# Designing an antibody Fv against a BrnT family toxin

The target was a BrnT family toxin from an Acidobacteriota bacterium: MKDVVWNSLKNRSNNSKHGIFFEEASEVFFDLLSLTVTDDKHSWEEKRFITIEETSHGKLIVVFHLETESEIRIFSARKPTKSERLNYEER

The starting Fv, numbered sequentially along each chain: VH: QVQLTESGPGLVAPSQSLSITCTVSGFSLTRNEVHWVRQPPGKGLEWLVVIDDEGTKAYNSALKSRLSISKDNSKSQVFLKMNSLQTDDTAMYYCARENSSLYWGQGTTLTVSS VL: DIELTQSPATLSVTPGDSVSLSCRASQSIKFGVHWYQQKSHESPRLLIKYASRSASGIPSRFSGSGSGTDFTLSINSVETEDFGMYFCQQDYGVSLTFGGGTKLEIK

The two are predicted to dock like this:
């Protein structure tokens, strides 16, 4: 299983902006049924991914991350839009 | 494999400035943040400063007037400067990568003495 | 800043003893502290992250527990290679801070 990692300043900024700590967001990577897609708009030099899943407390979040062979790196997490919630619920 | 290697002057006179370099390999400074932490002889650890992947910085508030940090992503180097050195700045100086926890370099000793 | 207070400052034991090291925080650390081992003339090595999660390659005799303001590192059946300094660290607050350390030494 890959390690889930993040930068501490980005974690703090994300909590200030979105009310989500990356420790909480990391929970989405324990669910094998997660919806994960490539973020093609921002992937010109490096592949970025978006994962949409519920935390252990049932909160649906959208997590932006990079991946290597050994690591998943979170760089942003936020609440879903109405459209994103609908897509998740109708999956 | 991840490595961080600190290099600095070793001995510096009081009132002068410290400049030390952290050279990293096995990870990219465009993805990772690097911290500086010091440890006076026989004492505990004191966090100094961090620079993140985008160049955003945060400082130990007690020392921020004397500290600066910068980096060169293409050379894989992070630079620490500390002004107005006094003898109680004598310590081992470490750089460390943070990925939800710290991975430490081997450290470089600074002695501040006349 | 969040202050971390470690106790005891020194713990003298015989190999085979089991020990507990304490770290207390001046305010609640939502996700827990990290624990590092530092042997003589070496840099710190991560043992436990987020109060209770073992780092890769760490012997099972090391375990962490606690929440809120009170955290414990336990070493079951101390081995001779375990002597050295132990630090707790938090990254929940604005600044990173470390406890003052506990020295584990041979009796």

All structures, and all verdicts on whether binding rose, fell or held, were computed rather than measured.

## 1. VH D52->W + VH R97->Y

Our model estimated that VH D52->W + VH R97->Y left binding essentially unchanged. The tryptophan still packed against target L9 and added a hydrogen bond to S8, while the tyrosine lost a marginal contact with target E71. The pose shifted and VH R31 lost contacts, perhaps offsetting any gain. The starting design remained the incumbent.

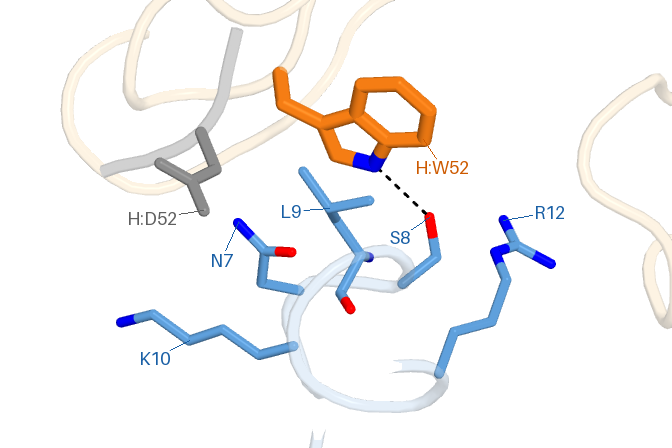
VH D52->W beside target N7, S8, L9, K10 and R12, with the old side chain gray, the new one orange and target residues blue. Each close-up shows one of several predicted models, with close polar atoms joined by dashes; some don't hold up in repeat predictions, and the text doesn't count them.

## 2. VH E33->S + VH S100->N

VH E33->S + VH S100->N looked like an improvement in prediction and became the incumbent. The serine gave up glutamate's bonds to target S8 and L9 for a backbone bond to N7. The asparagine reached the backbone of target V4 as well as W6 and packed on V5. An amide suits exposed backbone, though either substitution could have driven the gain.

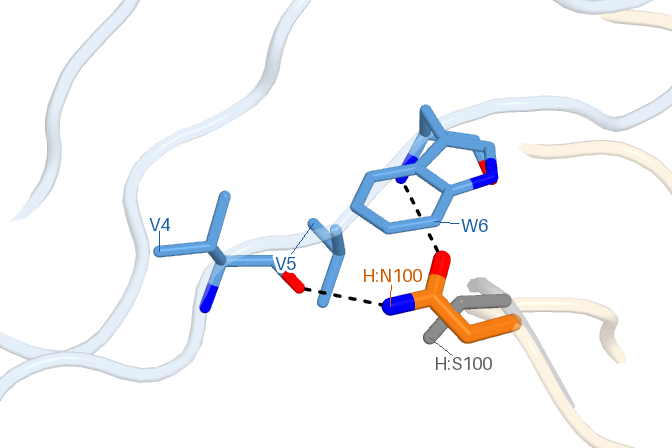
VH S100->N with target V4, V5 and W6.

## 3. VL F31->L

With VL F31->L, the Fv was predicted to fall far behind the incumbent. Phenylalanine had lain against target F21 and E23, whereas leucine reached only E23. The lost aromatic packing plausibly contributed.

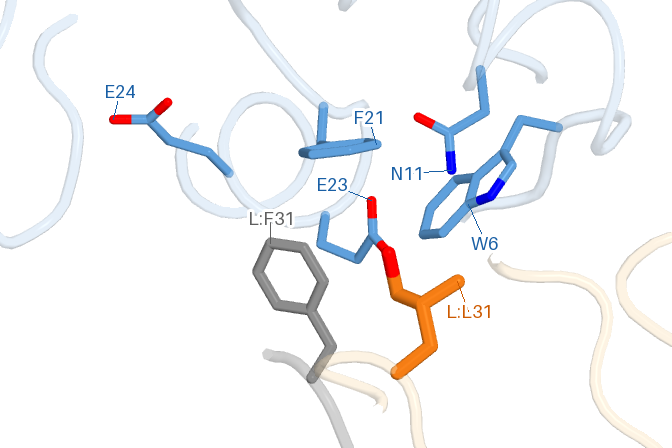
VL F31->L with target W6, N11, F21, E23 and E24.

## 4. VH S33->V + VH N100->D

We estimated that VH S33->V + VH N100->D sharply diminished binding. No reliable pose emerged to replace the earlier bonds to target V4, W6 and N7. Aspartate cannot donate to backbone carbonyls as asparagine can, but the branched valine might equally have been responsible.

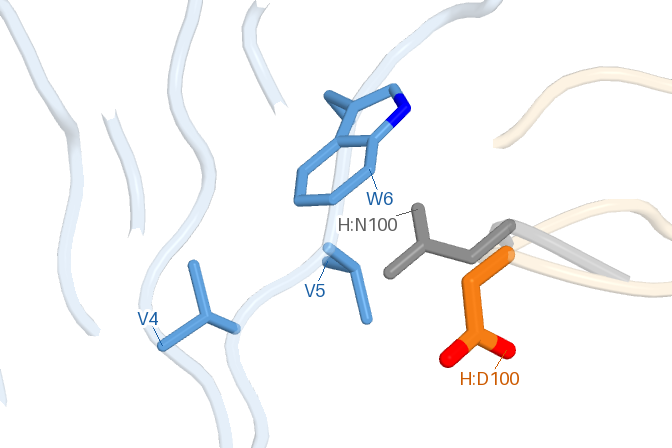
VH N100->D with target V4, V5 and W6.

## 5. VH E98->K + VL D91->Q

VH E98->K + VL D91->Q looked like a large step backward computationally. The complex could not be placed with confidence. VH E98 had bonded to both backbone and side chain of target S8, an acceptor role lysine cannot fill, while VL D91 had bonded through its backbone to target R12.

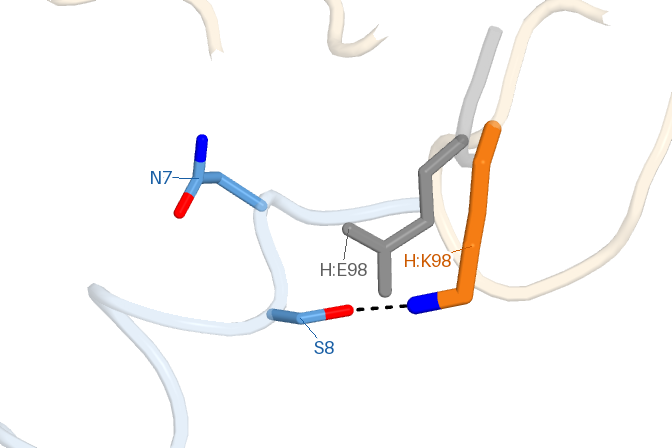
VH E98->K with target N7 and S8.

## 6. VH N32->D + VL L96->Y

Carrying VH N32->D + VL L96->Y, the Fv was expected to outbind the incumbent, and replaced it. Aspartate turned a hydrogen bond with target R73 into a salt bridge. Tyrosine packed on and bonded to target S8, where leucine had made no lasting contact. Both were chemically sensible, and their contributions could not be separated here.

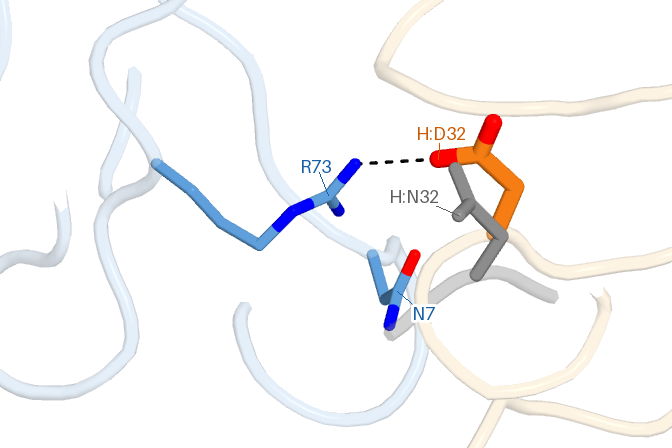
VH N32->D with target N7 and R73.

## 7. VL D91->E

Our model estimated that VL D91->E made little difference, so the incumbent stayed. Glutamate made a backbone bond to target R12 but, like aspartate, left a negative charge near target E23.

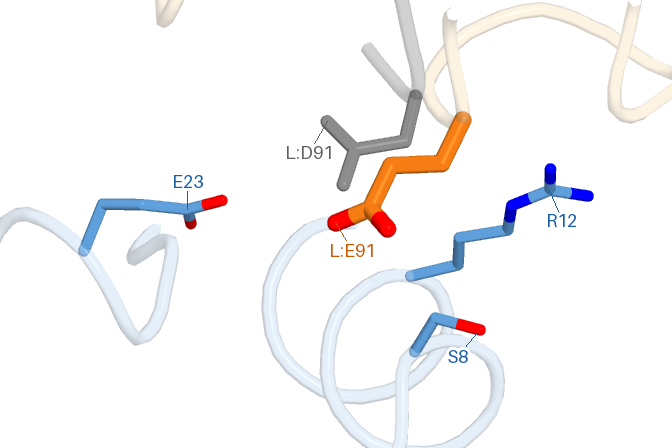
VL D91->E with target S8, R12 and E23.

## 8. VH N99->Y + VL F31->S

VH N99->Y + VL F31->S looked like a wash in prediction and was not kept. Tyrosine traded a backbone bond with target W6 for packing on D3 and a bond to E71, retaining V5. Serine lost target F21 and only grazed E23. Either the tyrosine compensated, or the VL F31 ring mattered less than candidate 3 suggested.

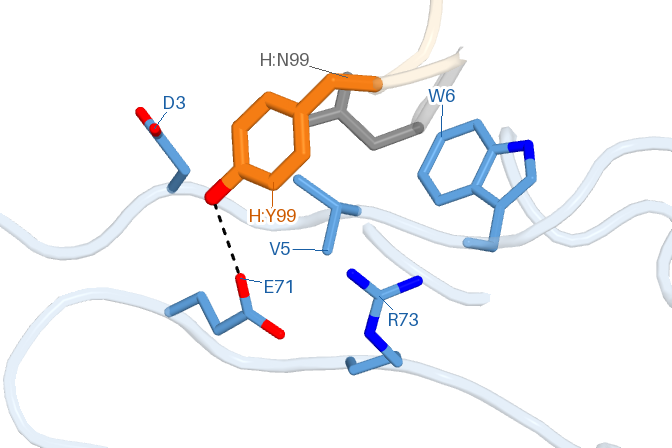
VH N99->Y with target D3, V5, W6, E71 and R73.

## 9. VH A58->L

With VH A58->L included, the Fv was predicted to outbind the incumbent and took its place. Both residues packed on target L9, but leucine probably buried more of that hydrophobic side chain. Elsewhere, VL S95 gained a backbone bond to target R12, and VL Y50 lost its bond to target E23.

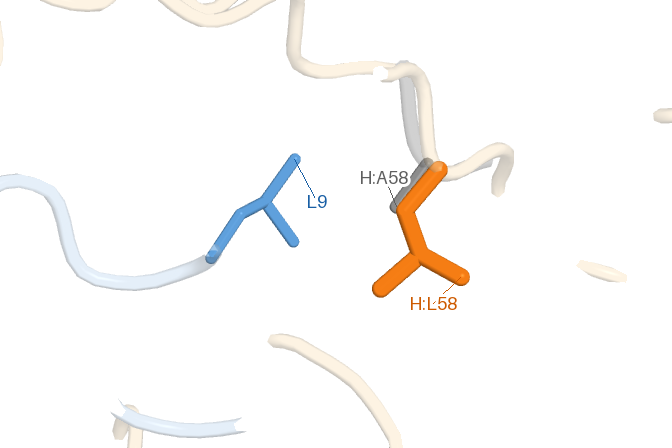
VH A58->L with target L9.

## 10. VH D53->S

We estimated that VH D53->S preserved binding, and the incumbent stood. Serine still bonded to target N7 and replaced the K10 salt bridge with a hydrogen bond, suggesting that a neutral polar group sufficed.

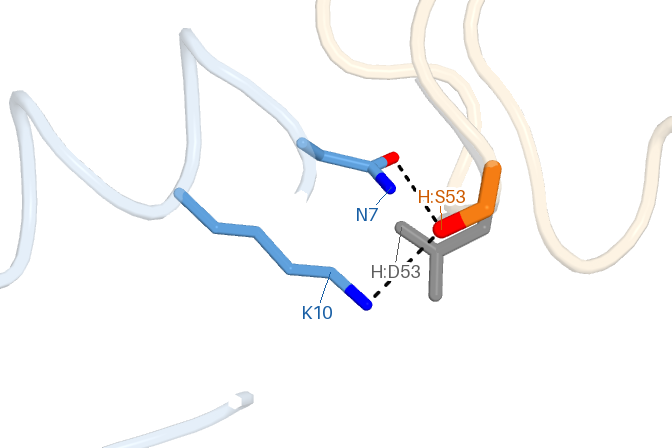
VH D53->S with target N7 and K10.

## 11. VL F31->V + VL Y92->D

VL F31->V + VL Y92->D looked like a major setback in the model. Valine still touched target F21 and E23, but aspartate barely reached R12 and F21, where tyrosine had packed on F21. Removing both rings probably left that target phenylalanine poorly covered.

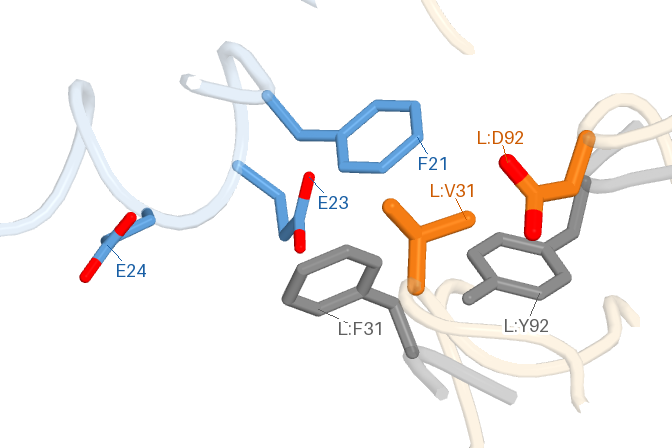
VL F31->V + VL Y92->D with target F21, E23 and E24.

## 12. VH N100->G + VL F31->W

With VH N100->G + VL F31->W, the Fv was expected to underperform the incumbent. Glycine kept the backbone bond to target W6 but lost the W6 packing and the bond to V4. Tryptophan lay against target E23 and E24 instead of F21 and E23. Either change could have been costly.

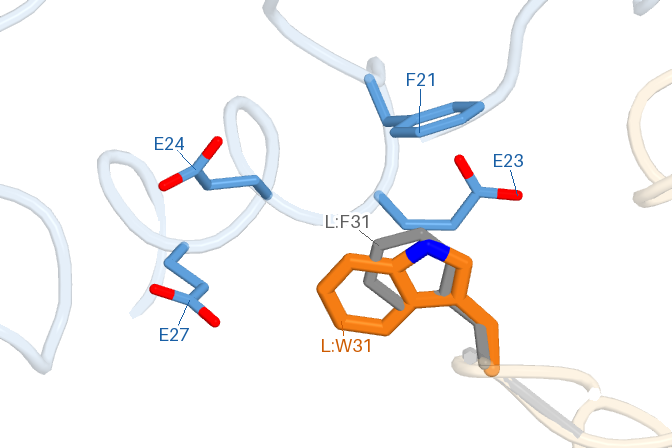
VL F31->W with target F21, E23, E24 and E27.

## 13. VH E98->S + VL D91->Q

Our model estimated that VH E98->S + VL D91->Q greatly weakened binding. Glutamine kept the backbone bond to target R12 and removed the like charge near E23. Serine, however, lost target S8 and only brushed N7, making it the likelier cause.

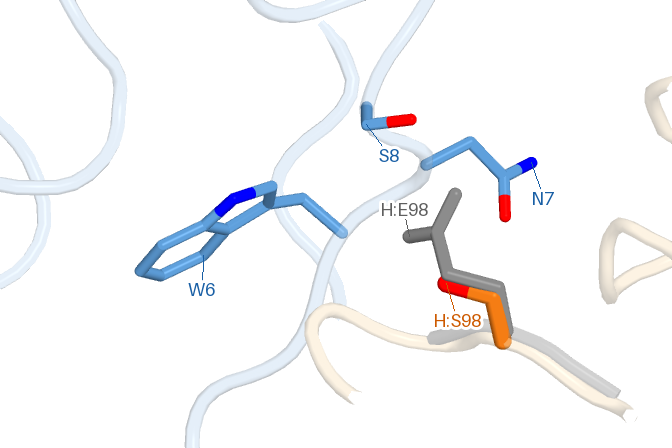
VH E98->S with target W6, N7 and S8.

## 14. VL F31->W + VL Y96->H

VL F31->W + VL Y96->H looked far poorer in prediction. This time tryptophan retained target F21 alongside E23 and E24. The incumbent's VL Y96 packed on and bonded to both target S8 and R12, and the shorter histidine scarcely reached either, which may explain much of the drop.

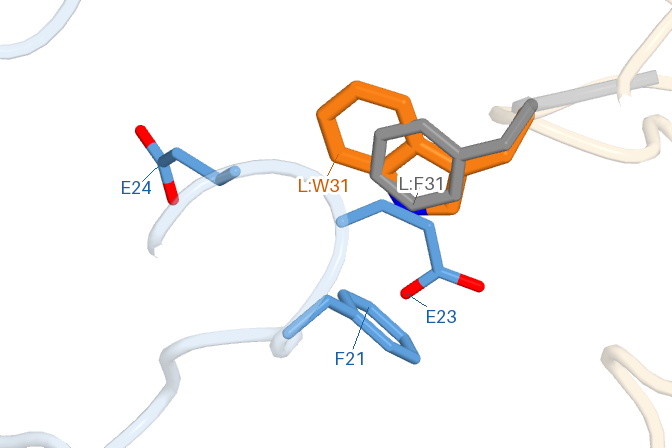
VL F31->W with target F21, E23 and E24.

## 15. VH D53->K + VL Y96->L

With VH D53->K + VL Y96->L, predicted binding fell far below the incumbent's. No trustworthy pose was found. Lysine would put a positive charge where aspartate had paired with target K10, and leucine lacks the hydroxyl that tyrosine offered target S8 and R12.

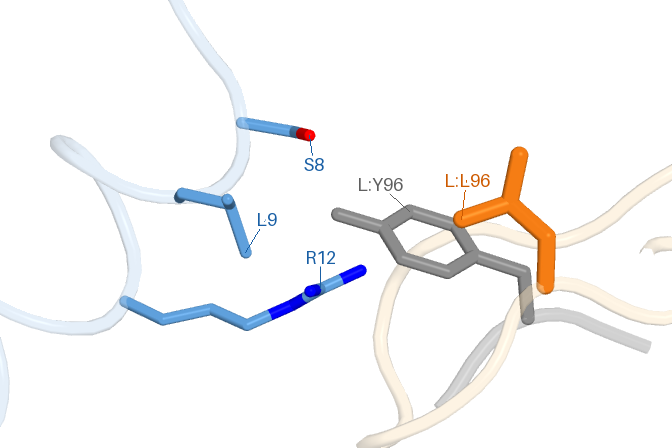
VL Y96->L with target S8, L9 and R12.

## 16. VH R31->K + VL Y96->L

We estimated that VH R31->K + VL Y96->L diminished binding. Lysine kept the backbone bonds to target N7 and R73 but lost the E46 salt bridge, and leucine made no stable contact. This milder decline suggested that VH D53->K had added to the damage in candidate 15.

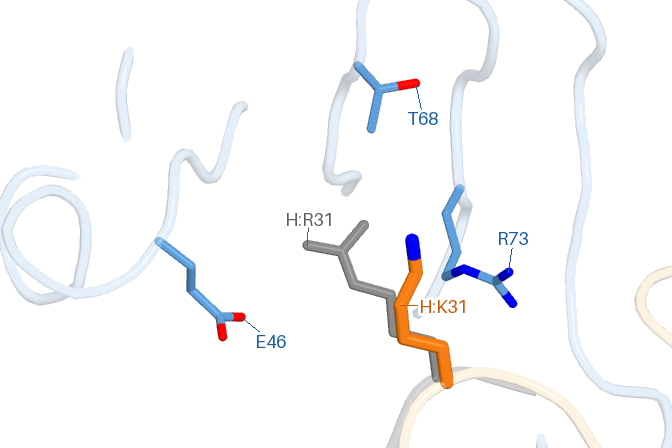
VH R31->K with target E46, T68 and R73.

## 17. VH E98->M

VH E98->M looked like a large step backward in the model. Methionine lost every contact with target S8, and nearby backbone bonds to target W6 and N7 disappeared too. This lone substitution suggested that the glutamate anchored the surrounding network.

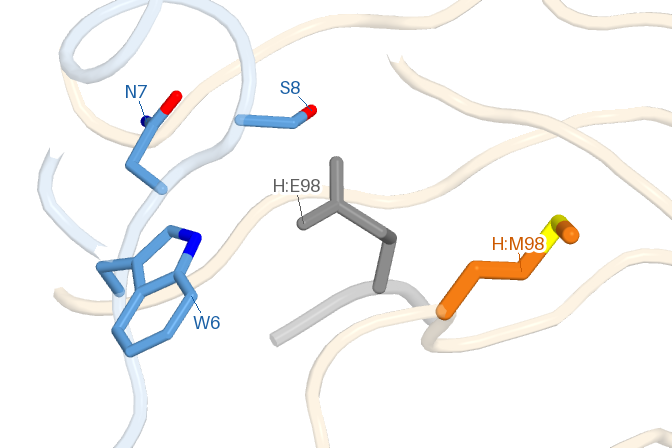
VH E98->M with target W6, N7 and S8.

## What the target wanted

The best design was candidate 9, carrying VH N32->D + VH E33->S + VH A58->L + VH S100->N + VL L96->Y. It was predicted to bind far better than the starting Fv, with a confidently modelled interface.

Its sequence: VH: QVQLTESGPGLVAPSQSLSITCTVSGFSLTRDSVHWVRQPPGKGLEWLVVIDDEGTKLYNSALKSRLSISKDNSKSQVFLKMNSLQTDDTAMYYCARENNSLYWGQGTTLTVSS VL: DIELTQSPATLSVTPGDSVSLSCRASQSIKFGVHWYQQKSHESPRLLIKYASRSASGIPSRFSGSGSGTDFTLSINSVETEDFGMYFCQQDYGVSYTFGGGTKLEIK

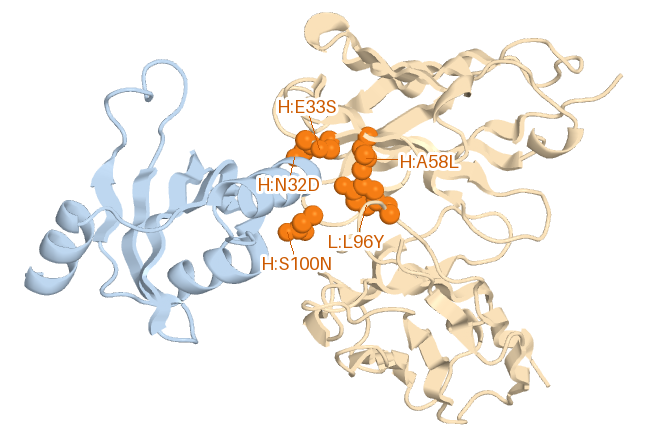
The final complex, with the target pale blue, the binder pale orange and side chains that differ from the start as orange spheres.

The predictions favored a polar network along target V4 to S8, centered on VH E98 at S8. Small VH S33 met target N7, the VH N100 amide followed the target backbone, and VL Y96 spanned target S8 and R12. Around this core, they favored complementary charges: VH R31 for target E46, VH D32 for target R73, and VH E54 with an acidic or small polar VH 53 for target K10. Target L9 suited hydrophobic bulk at VH 58, and target F21 suited the rings of VL F31 and VL Y92, although VL F31->S was tolerated alongside VH N99->Y.

The predictions most clearly disfavored replacing VH E98 or putting leucine at VL 31. On evidence from paired substitutions, they also argued against shortening VL Y96, removing the VH N100 amide, placing lysine at VH 53, or stripping both rings from around target F21.